# Mutating a minibinder against an archaeal radical SAM protein

The target was an archaeal radical SAM core domain-containing protein.

Target sequence: MVKFVDLLLTRIKPNCAVWEITLKCNSRCIHCGSDAGLARSAELSTNEALRLVKDLKSCGYKGVALMGGEPLLRDDWYDIAKEVKNQKMQLSIITNGLNLDKYIQEVKELKTDCISLSLDGGKAETHDYLRGIRGSFDKTIKLIYLLRKEHLPVSVITSVSKINFKEINMIKKTLTDMNVAWQIQLAVPIGRFRKELVISREEYYTLALFIAINHKKYSYRRLPLIGAHCFGYFSRFIPNLGLNPWIGCQAGHSVLGIQSNGNIKGCLTLPDEFIEGNIRKESLNNILKRLKIKRYPLRNFCQQCDISDDCKGGCTGTSLAFKSFKNPYCLRAIENGFLNYNPMPINRRIDSTLSKLNNIFNL

Starting minibinder: MSKDVYEDLMAFVEIDSKFKKFRKVKPKLEDLFRKSKLNEDFFRKLAKIFGKHPDLKPFYNLLLTFIYAVGYEEIIANKN

Co-folded model of the target and the binder:
Amino acid sequence: MVKFVDLLLTRIKPNCAVWEITLKCNSRCIHCGSDAGLARSAELSTNEALRLVKDLKSCGYKGVALMGGEPLLRDDWYDIAKEVKNQKMQLSIITNGLNLDKYIQEVKELKTDCISLSLDGGKAETHDYLRGIRGSFDKTIKLIYLLRKEHLPVSVITSVSKINFKEINMIKKTLTDMNVAWQIQLAVPIGRFRKELVISREEYYTLALFIAINHKKYSYRRLPLIGAHCFGYFSRFIPNLGLNPWIGCQAGHSVLGIQSNGNIKGCLTLPDEFIEGNIRKESLNNILKRLKIKRYPLRNFCQQCDISDDCKGGCTGTSLAFKSFKNPYCLRAIENGFLNYNPMPINRRIDSTLSKLNNIFNL
Amino acid sequence: MSKDVYEDLMAFVEIDSKFKKFRKVKPKLEDLFRKSKLNEDFFRKLAKIFGKHPDLKPFYNLLLTFIYAVGYEEIIANKN
Repeated sequence: MVKFVDLLLTRIKPNCAVWEITLKCNSRCIHCGSDAGLARSAELSTNEALRLVKDLKSCGYKGVALMGGEPLLRDDWYDIAKEVKNQKMQLSIITNGLNLDKYIQEVKELKTDCISLSLDGGKAETHDYLRGIRGSFDKTIKLIYLLRKEHLPVSVITSVSKINFKEINMIKKTLTDMNVAWQIQLAVPIGRFRKELVISREEYYTLALFIAINHKKYSYRRLPLIGAHCFGYFSRFIPNLGLNPWIGCQAGHSVLGIQSNGNIKGCLTLPDEFIEGNIRKESLNNILKRLKIKRYPLRNFCQQCDISDDCKGGCTGTSLAFKSFKNPYCLRAIENGFLNYNPMPINRRIDSTLSKLNNIFNL
Repeated sequence: MSKDVYEDLMAFVEIDSKFKKFRKVKPKLEDLFRKSKLNEDFFRKLAKIFGKHPDLKPFYNLLLTFIYAVGYEEIIANKN
């Protein structure tokens, strides 16, 4: 059984590459941001992939998250995962779970640092609809029990849309006391996901409150719950919702996105116009030099916000998914706007202190 | 309502403590939450409490959204 402390230790460390090792997938999730299905025509060979693992280590990466479409459908996934561990980097596997029961011994032998599974509904009807696979809810629940029986660290990810918003408490009840971590993220309009199914700003703020309230209500012993980077904004009232205090978008800095054909961008959520280079055409180190100095555009509200240098506009990938200069999912903007909480100017010194206090969880 | 939902709703109301926006309605909300199921009568009484405070309408809407998020199962169970 993994304790809360052990689950916190399975979180991806800073300097992590998130790697789509294949676009091939055996699921047609409604909210798939990569529109996964068929493999890309020019996916990296085994030798290229193994070389990339060594290059990631040489460039100072401390962890690799294998994902994709479905990473377990890539024939050499085990060779790639083994090389990540041979290079003494943390290994995370983000999987839909459909083939995972075949590989329990392999993921255990690898000493996998985190296995991430999706749970997108409080009931089978909702989850199976969103994932596009009948029976996947029941299979996911069984897999959680199996992985926890084997003492494998498990994180559960929920992508919230209008379809499953009302079920967030049902998902909480399902996961409580299962000895898993839980991450809540927005389903955003990239890949297959339709913008009409995106939650409202009121619903987004409600999720932020839900996360904060459940931090205060539950100890980490029962259910470690965090918001993904789409909750990476400074609020006047809501403390830090993530694993670590928000220090700005880390796309191209401590986070790297790798597509299965060797394309490199700051994170996988960014549009393909933000591809910086390809590892078949130049060294990873040269690509990273350009990424580290790259600046992403700030939105109109952020240009006038006195904490914009610290916040860096929140999650860049989420903002660009809406192709808007107004970030609809900024807690400060929501509080200043339709909630009308902001009678006073933003104070940079106070906000810097709030960044330091976010770890106190004083709700 | 269940203990878990009650505690979630009270935590929602307590978030505003620094700005005192819920101050006038907080005792009535606490009493309503403690004594009620999430049924039609609850929502009628909730609307009545906020109806006396039109300046709080954005907070009423946010509270409704939160109740539907955390209380959905109990809402549908109490319709029958």

Every structure and outcome here came from computation, and none was measured.

## F66P

Adding F66P to helix 4 of the binder was predicted to make binding far weaker. F66 had rested against the target's T206, F210 and I213, and the variant could not be placed reliably on the target. Proline removes the aromatic ring and also disrupts a helix's backbone hydrogen bonds, so either effect could have been responsible. The starting sequence remained the working design.

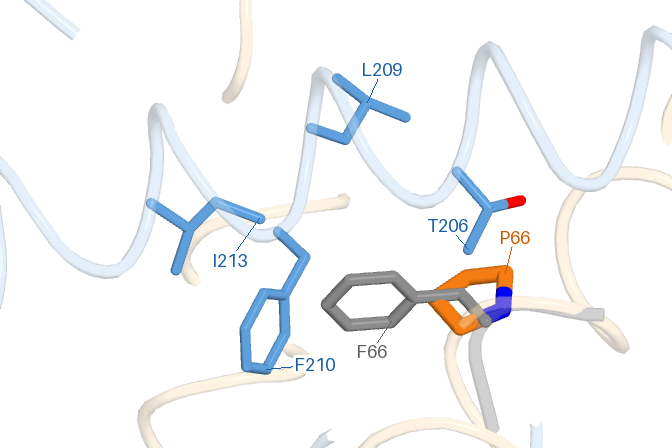
F66P laid onto the earlier pose near target T206, L209, F210 and I213, with the old side chain gray, the new one orange and target residues blue. Dashes in these pictures mark polar contacts in a single prediction; some don't hold up in repeat predictions, and the text doesn't count them.

## F59Y

Between the working design and the F59Y variant, the better predicted binder was the working design. In helix 4, F59 had leaned on the target's Y341, whereas tyrosine donated a hydrogen bond to the backbone of target L339. A hydroxyl must shed water to form such a bond, which may have left too little gain to replace the ring contact.

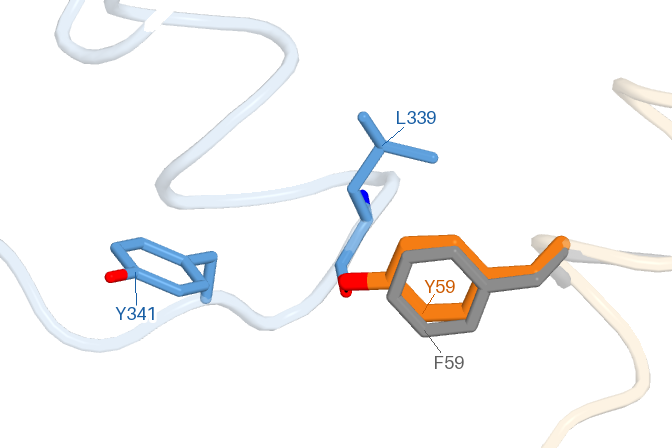
F59Y beside target L339 and Y341.

## F59K

Lysine at the same position, F59K, was flagged as a possible loss of predicted affinity. K59 found no lasting partner, the binder shifted, and its L62 lost contact with target E202. Both replacements added polarity, suggesting that this position preferred a nonpolar ring. F59 stayed.

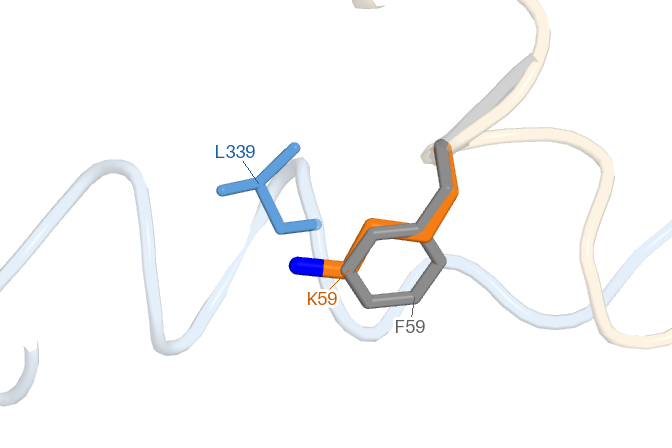
F59K near target L339, with the old binder laid onto the new pose.

## D8R

When D8R was modeled in helix 1, the complex was strongly destabilized. D8 had formed salt bridges with the target's K172 and K217, and with arginine no dependable binding arrangement emerged. A long, positive side chain facing two lysines probably brought repulsion, crowding or both, and the mutation was dropped.

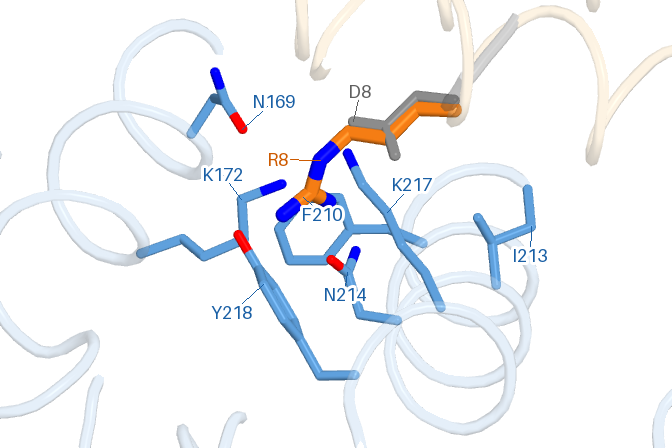
D8R laid onto the earlier pose, among target residues including K172, I213 and K217.

## P58G

With P58G in helix 4, the binder's predicted engagement with the target was enhanced. Proline had only grazed target F338 and L339, and glycine grazed only F338, but the whole binder shifted. Its D4 gained a salt bridge to target K172, while E40 and F43 in helix 3 reached target F361 and L357, respectively.

In exchange, D4 lost a backbone hydrogen bond to target K217, and F59 left target Y341. Removing the rigid proline may have let the binder settle into a better overall fit. P58G joined the working design.

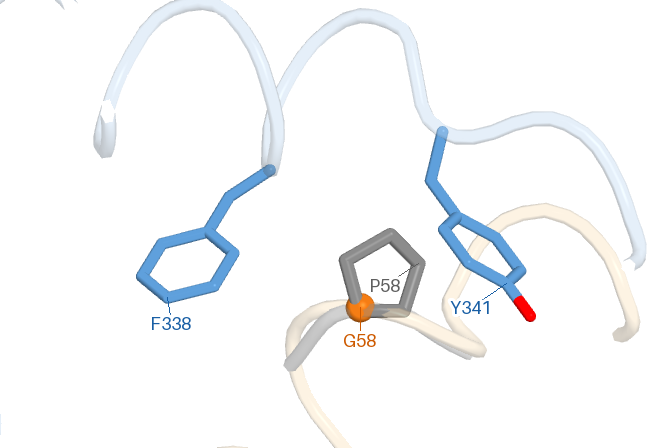
P58G near target F338 and Y341, with the old binder laid onto the new pose.

## D8S

Carrying D8S, the modeled complex appeared more stable than the working design. Serine gave up the salt bridges to target K172 and K217 and merely brushed K172 and I213, while the binder's D4 gained a hydrogen bond to target N169.

D4 already paired with both lysines, so a second acid may have been redundant and costly to pull out of water. A small neutral residue would avoid that cost without arginine's bulk or charge. D8S was carried forward.

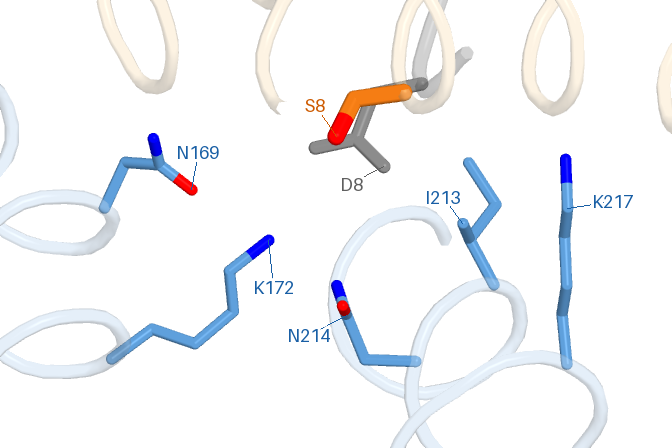
D8S with target N169, K172, I213, N214 and K217.

## K57R

Adding K57R to helix 4 was expected to leave binding about the same. Lysine had lain against target Y341, and arginine lay against I346 instead. One long, positive side chain replaced another in what looked like an even trade of contacts, and K57 was retained.

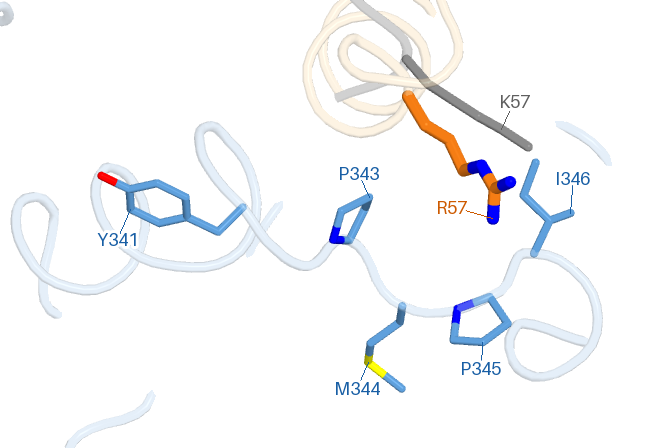
K57R beside the target stretch from Y341 to I346.

## F43M

Of the working design and the F43M variant, the working design was predicted to bind better. From helix 3, F43 had touched target L357, F361 and L363, and methionine kept only the last two. The binder's T65 gained contact with target T353, but its K57 and I75 lost target Y341 and L357, respectively. A flexible chain probably filled this hydrophobic patch less well than a broad ring, and F43 stayed.

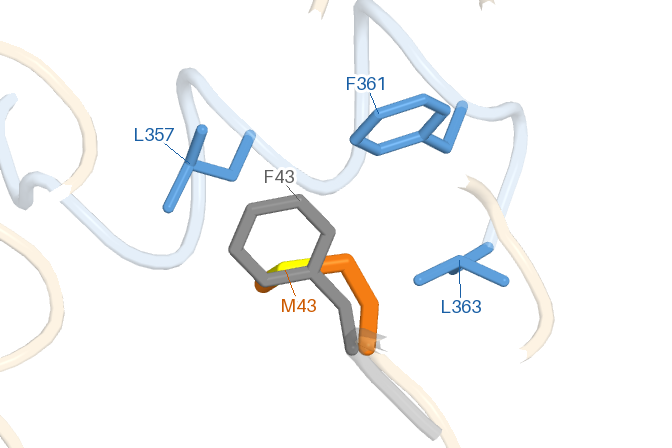
F43M with target L357, F361 and L363.

## D16F

D16F, in helix 1, was flagged as a possible gain in predicted affinity. Aspartate had made no consistent contact, whereas phenylalanine nestled among target Y205, L209, F237 and F338. The binder's F59 also picked up target L339. The likely explanation was that a ring could cover an aromatic, water-avoiding surface that offered a carboxylate little. D16F entered the working design.

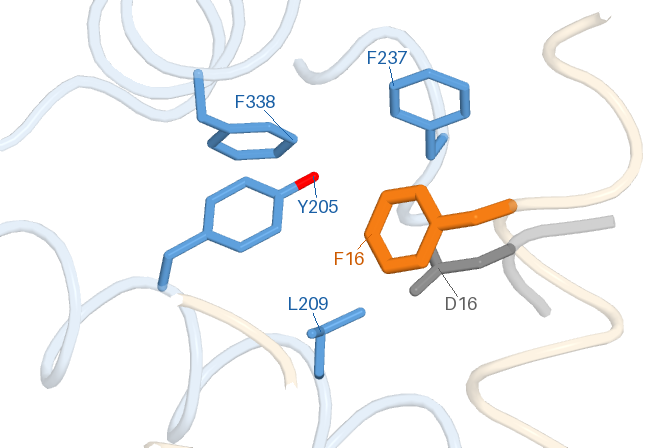
D16F with target Y205, L209, F237 and F338.

## Y72F

When Y72F was modeled in helix 4, the complex was essentially unaffected. Either ring rested against target K166, suggesting that the tyrosine hydroxyl contributed little. The working design kept Y72.

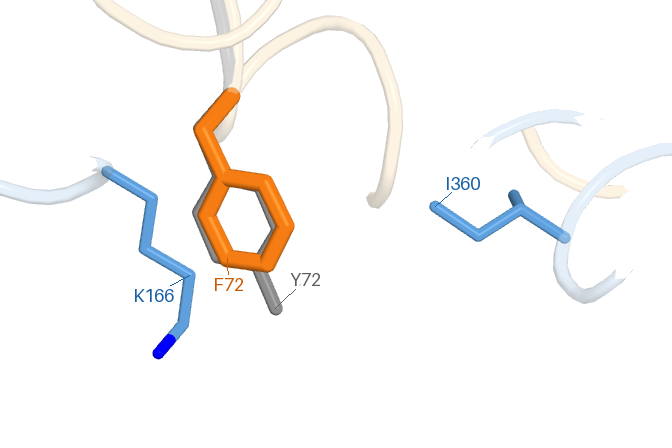
Y72F near target K166 and I360.

## E40F

With E40F in helix 3, predicted engagement was preserved at about the same level. Glutamate had contacted target F361, and phenylalanine reached both F361 and L363, while the binder's K79 also gained F361. However, binder residues F43 and R44 lost target L363, and R44 lost its hydrogen bond to the backbone of target N362. The new ring seemed to gain at its neighbors' expense, and E40 remained.

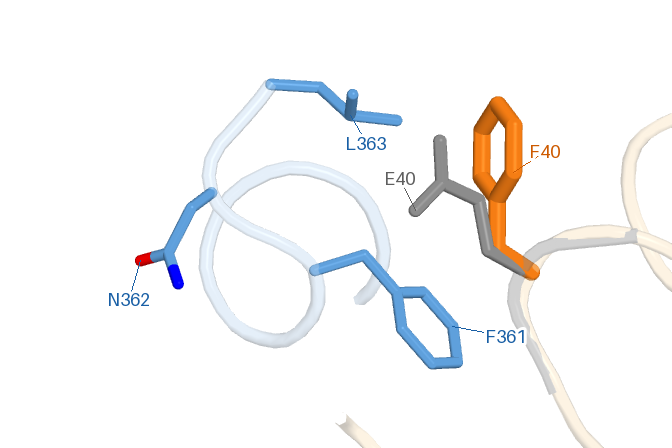
E40F with target F361, N362 and L363.

## L38Y

Carrying L38Y in a binder loop, the computed complex appeared less stable than the working design. Both side chains only skimmed target F361, so direct contacts did not explain the result. Elsewhere, the binder's R44 lost its hold on target N362 and L363, and its I75 lost target L357. The larger residue may have disturbed the binder's own packing, and it was not kept.

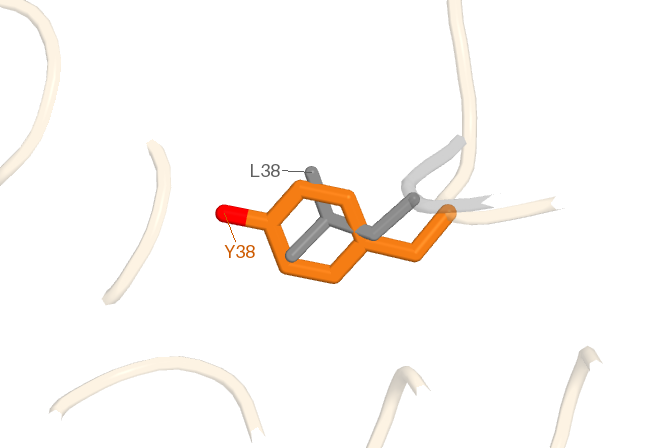
L38Y, with no target residue near enough to be drawn.

## D4L

Adding D4L to helix 1 was predicted to weaken binding. Aspartate had made a hydrogen bond to target N169 and salt bridges to K172 and K217, while leucine simply lay against N169 and K173. Nonpolar contact was apparently a poor substitute for charge pairing in this lysine-rich area, and D4 stayed.

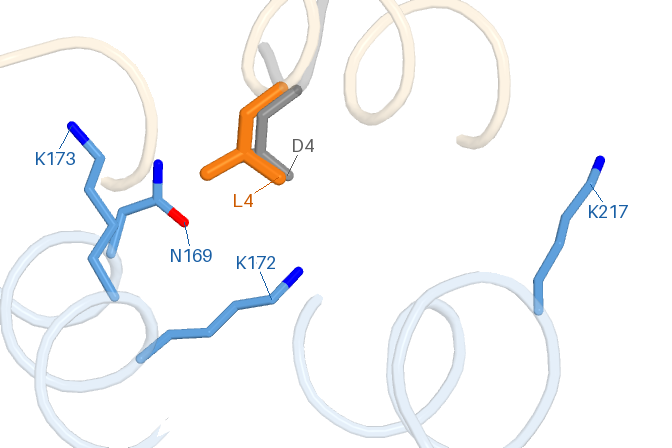
D4L with target N169, K172, K173 and K217.

## I76L

Between the working design and the I76L variant, neither was clearly the better predicted binder. At this helix 4 position, both isomers made only glancing contact with target I360, so the branching probably mattered little. I76 was retained.

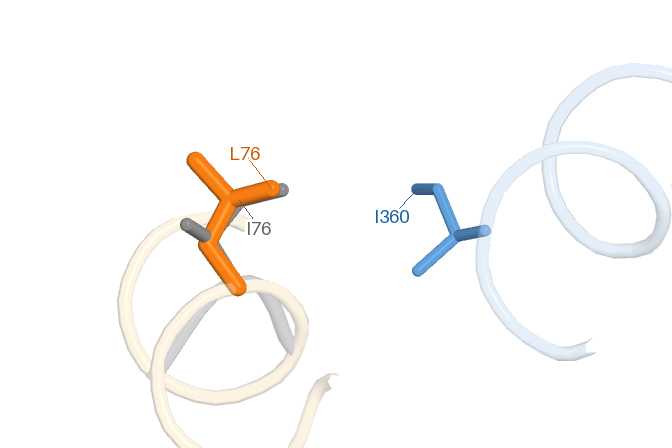
I76L beside target I360.

## P58G, D8S and D16F together

The best design combined P58G, D8S and D16F. It was predicted to bind far better than the starting minibinder, with a confidently modeled interface.

Final sequence: MSKDVYESLMAFVEIFSKFKKFRKVKPKLEDLFRKSKLNEDFFRKLAKIFGKHPDLKGFYNLLLTFIYAVGYEEIIANKN

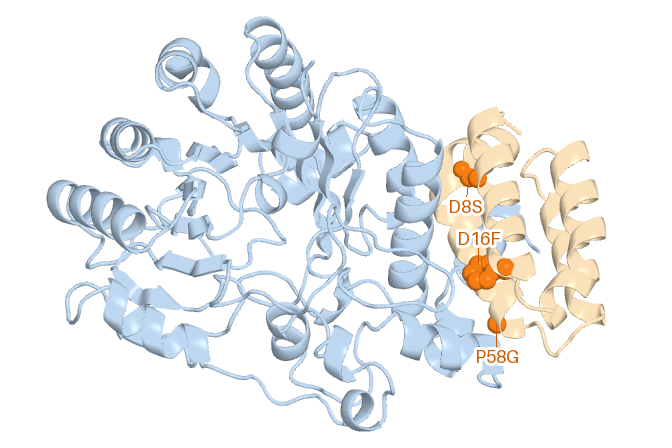
The final complex, with the target pale blue, the binder pale orange and the mutated positions 8, 16 and 58 as orange spheres.

## What this target wants from a binder

The predictions favored a broad hydrophobic face. At its center, the binder's A11, F12, I15, L62 and F66 covered the target helix bearing Y205, T206, L209 and I213. Phenylalanine suited binder position 16, beside target F237 and F338, and outperformed the alternatives tried at 59, beside target F338 and L339, and at 43, against target L357, F361 and L363.

Near target K172 and K217, the models favored an acid at binder position 4 and, with that acid pairing with both lysines, a small neutral residue at 8. Glycine was preferred to proline at 58, apparently for the pose it allowed.

The changes to avoid, according to the predictions, were proline at 66, arginine at 8, leucine at 4, more polar residues at 59, methionine at 43 and tyrosine at 38. Conservative swaps at 57, 72 and 76 made little difference, as did an extra ring at 40, where new contacts came with the loss of existing ones.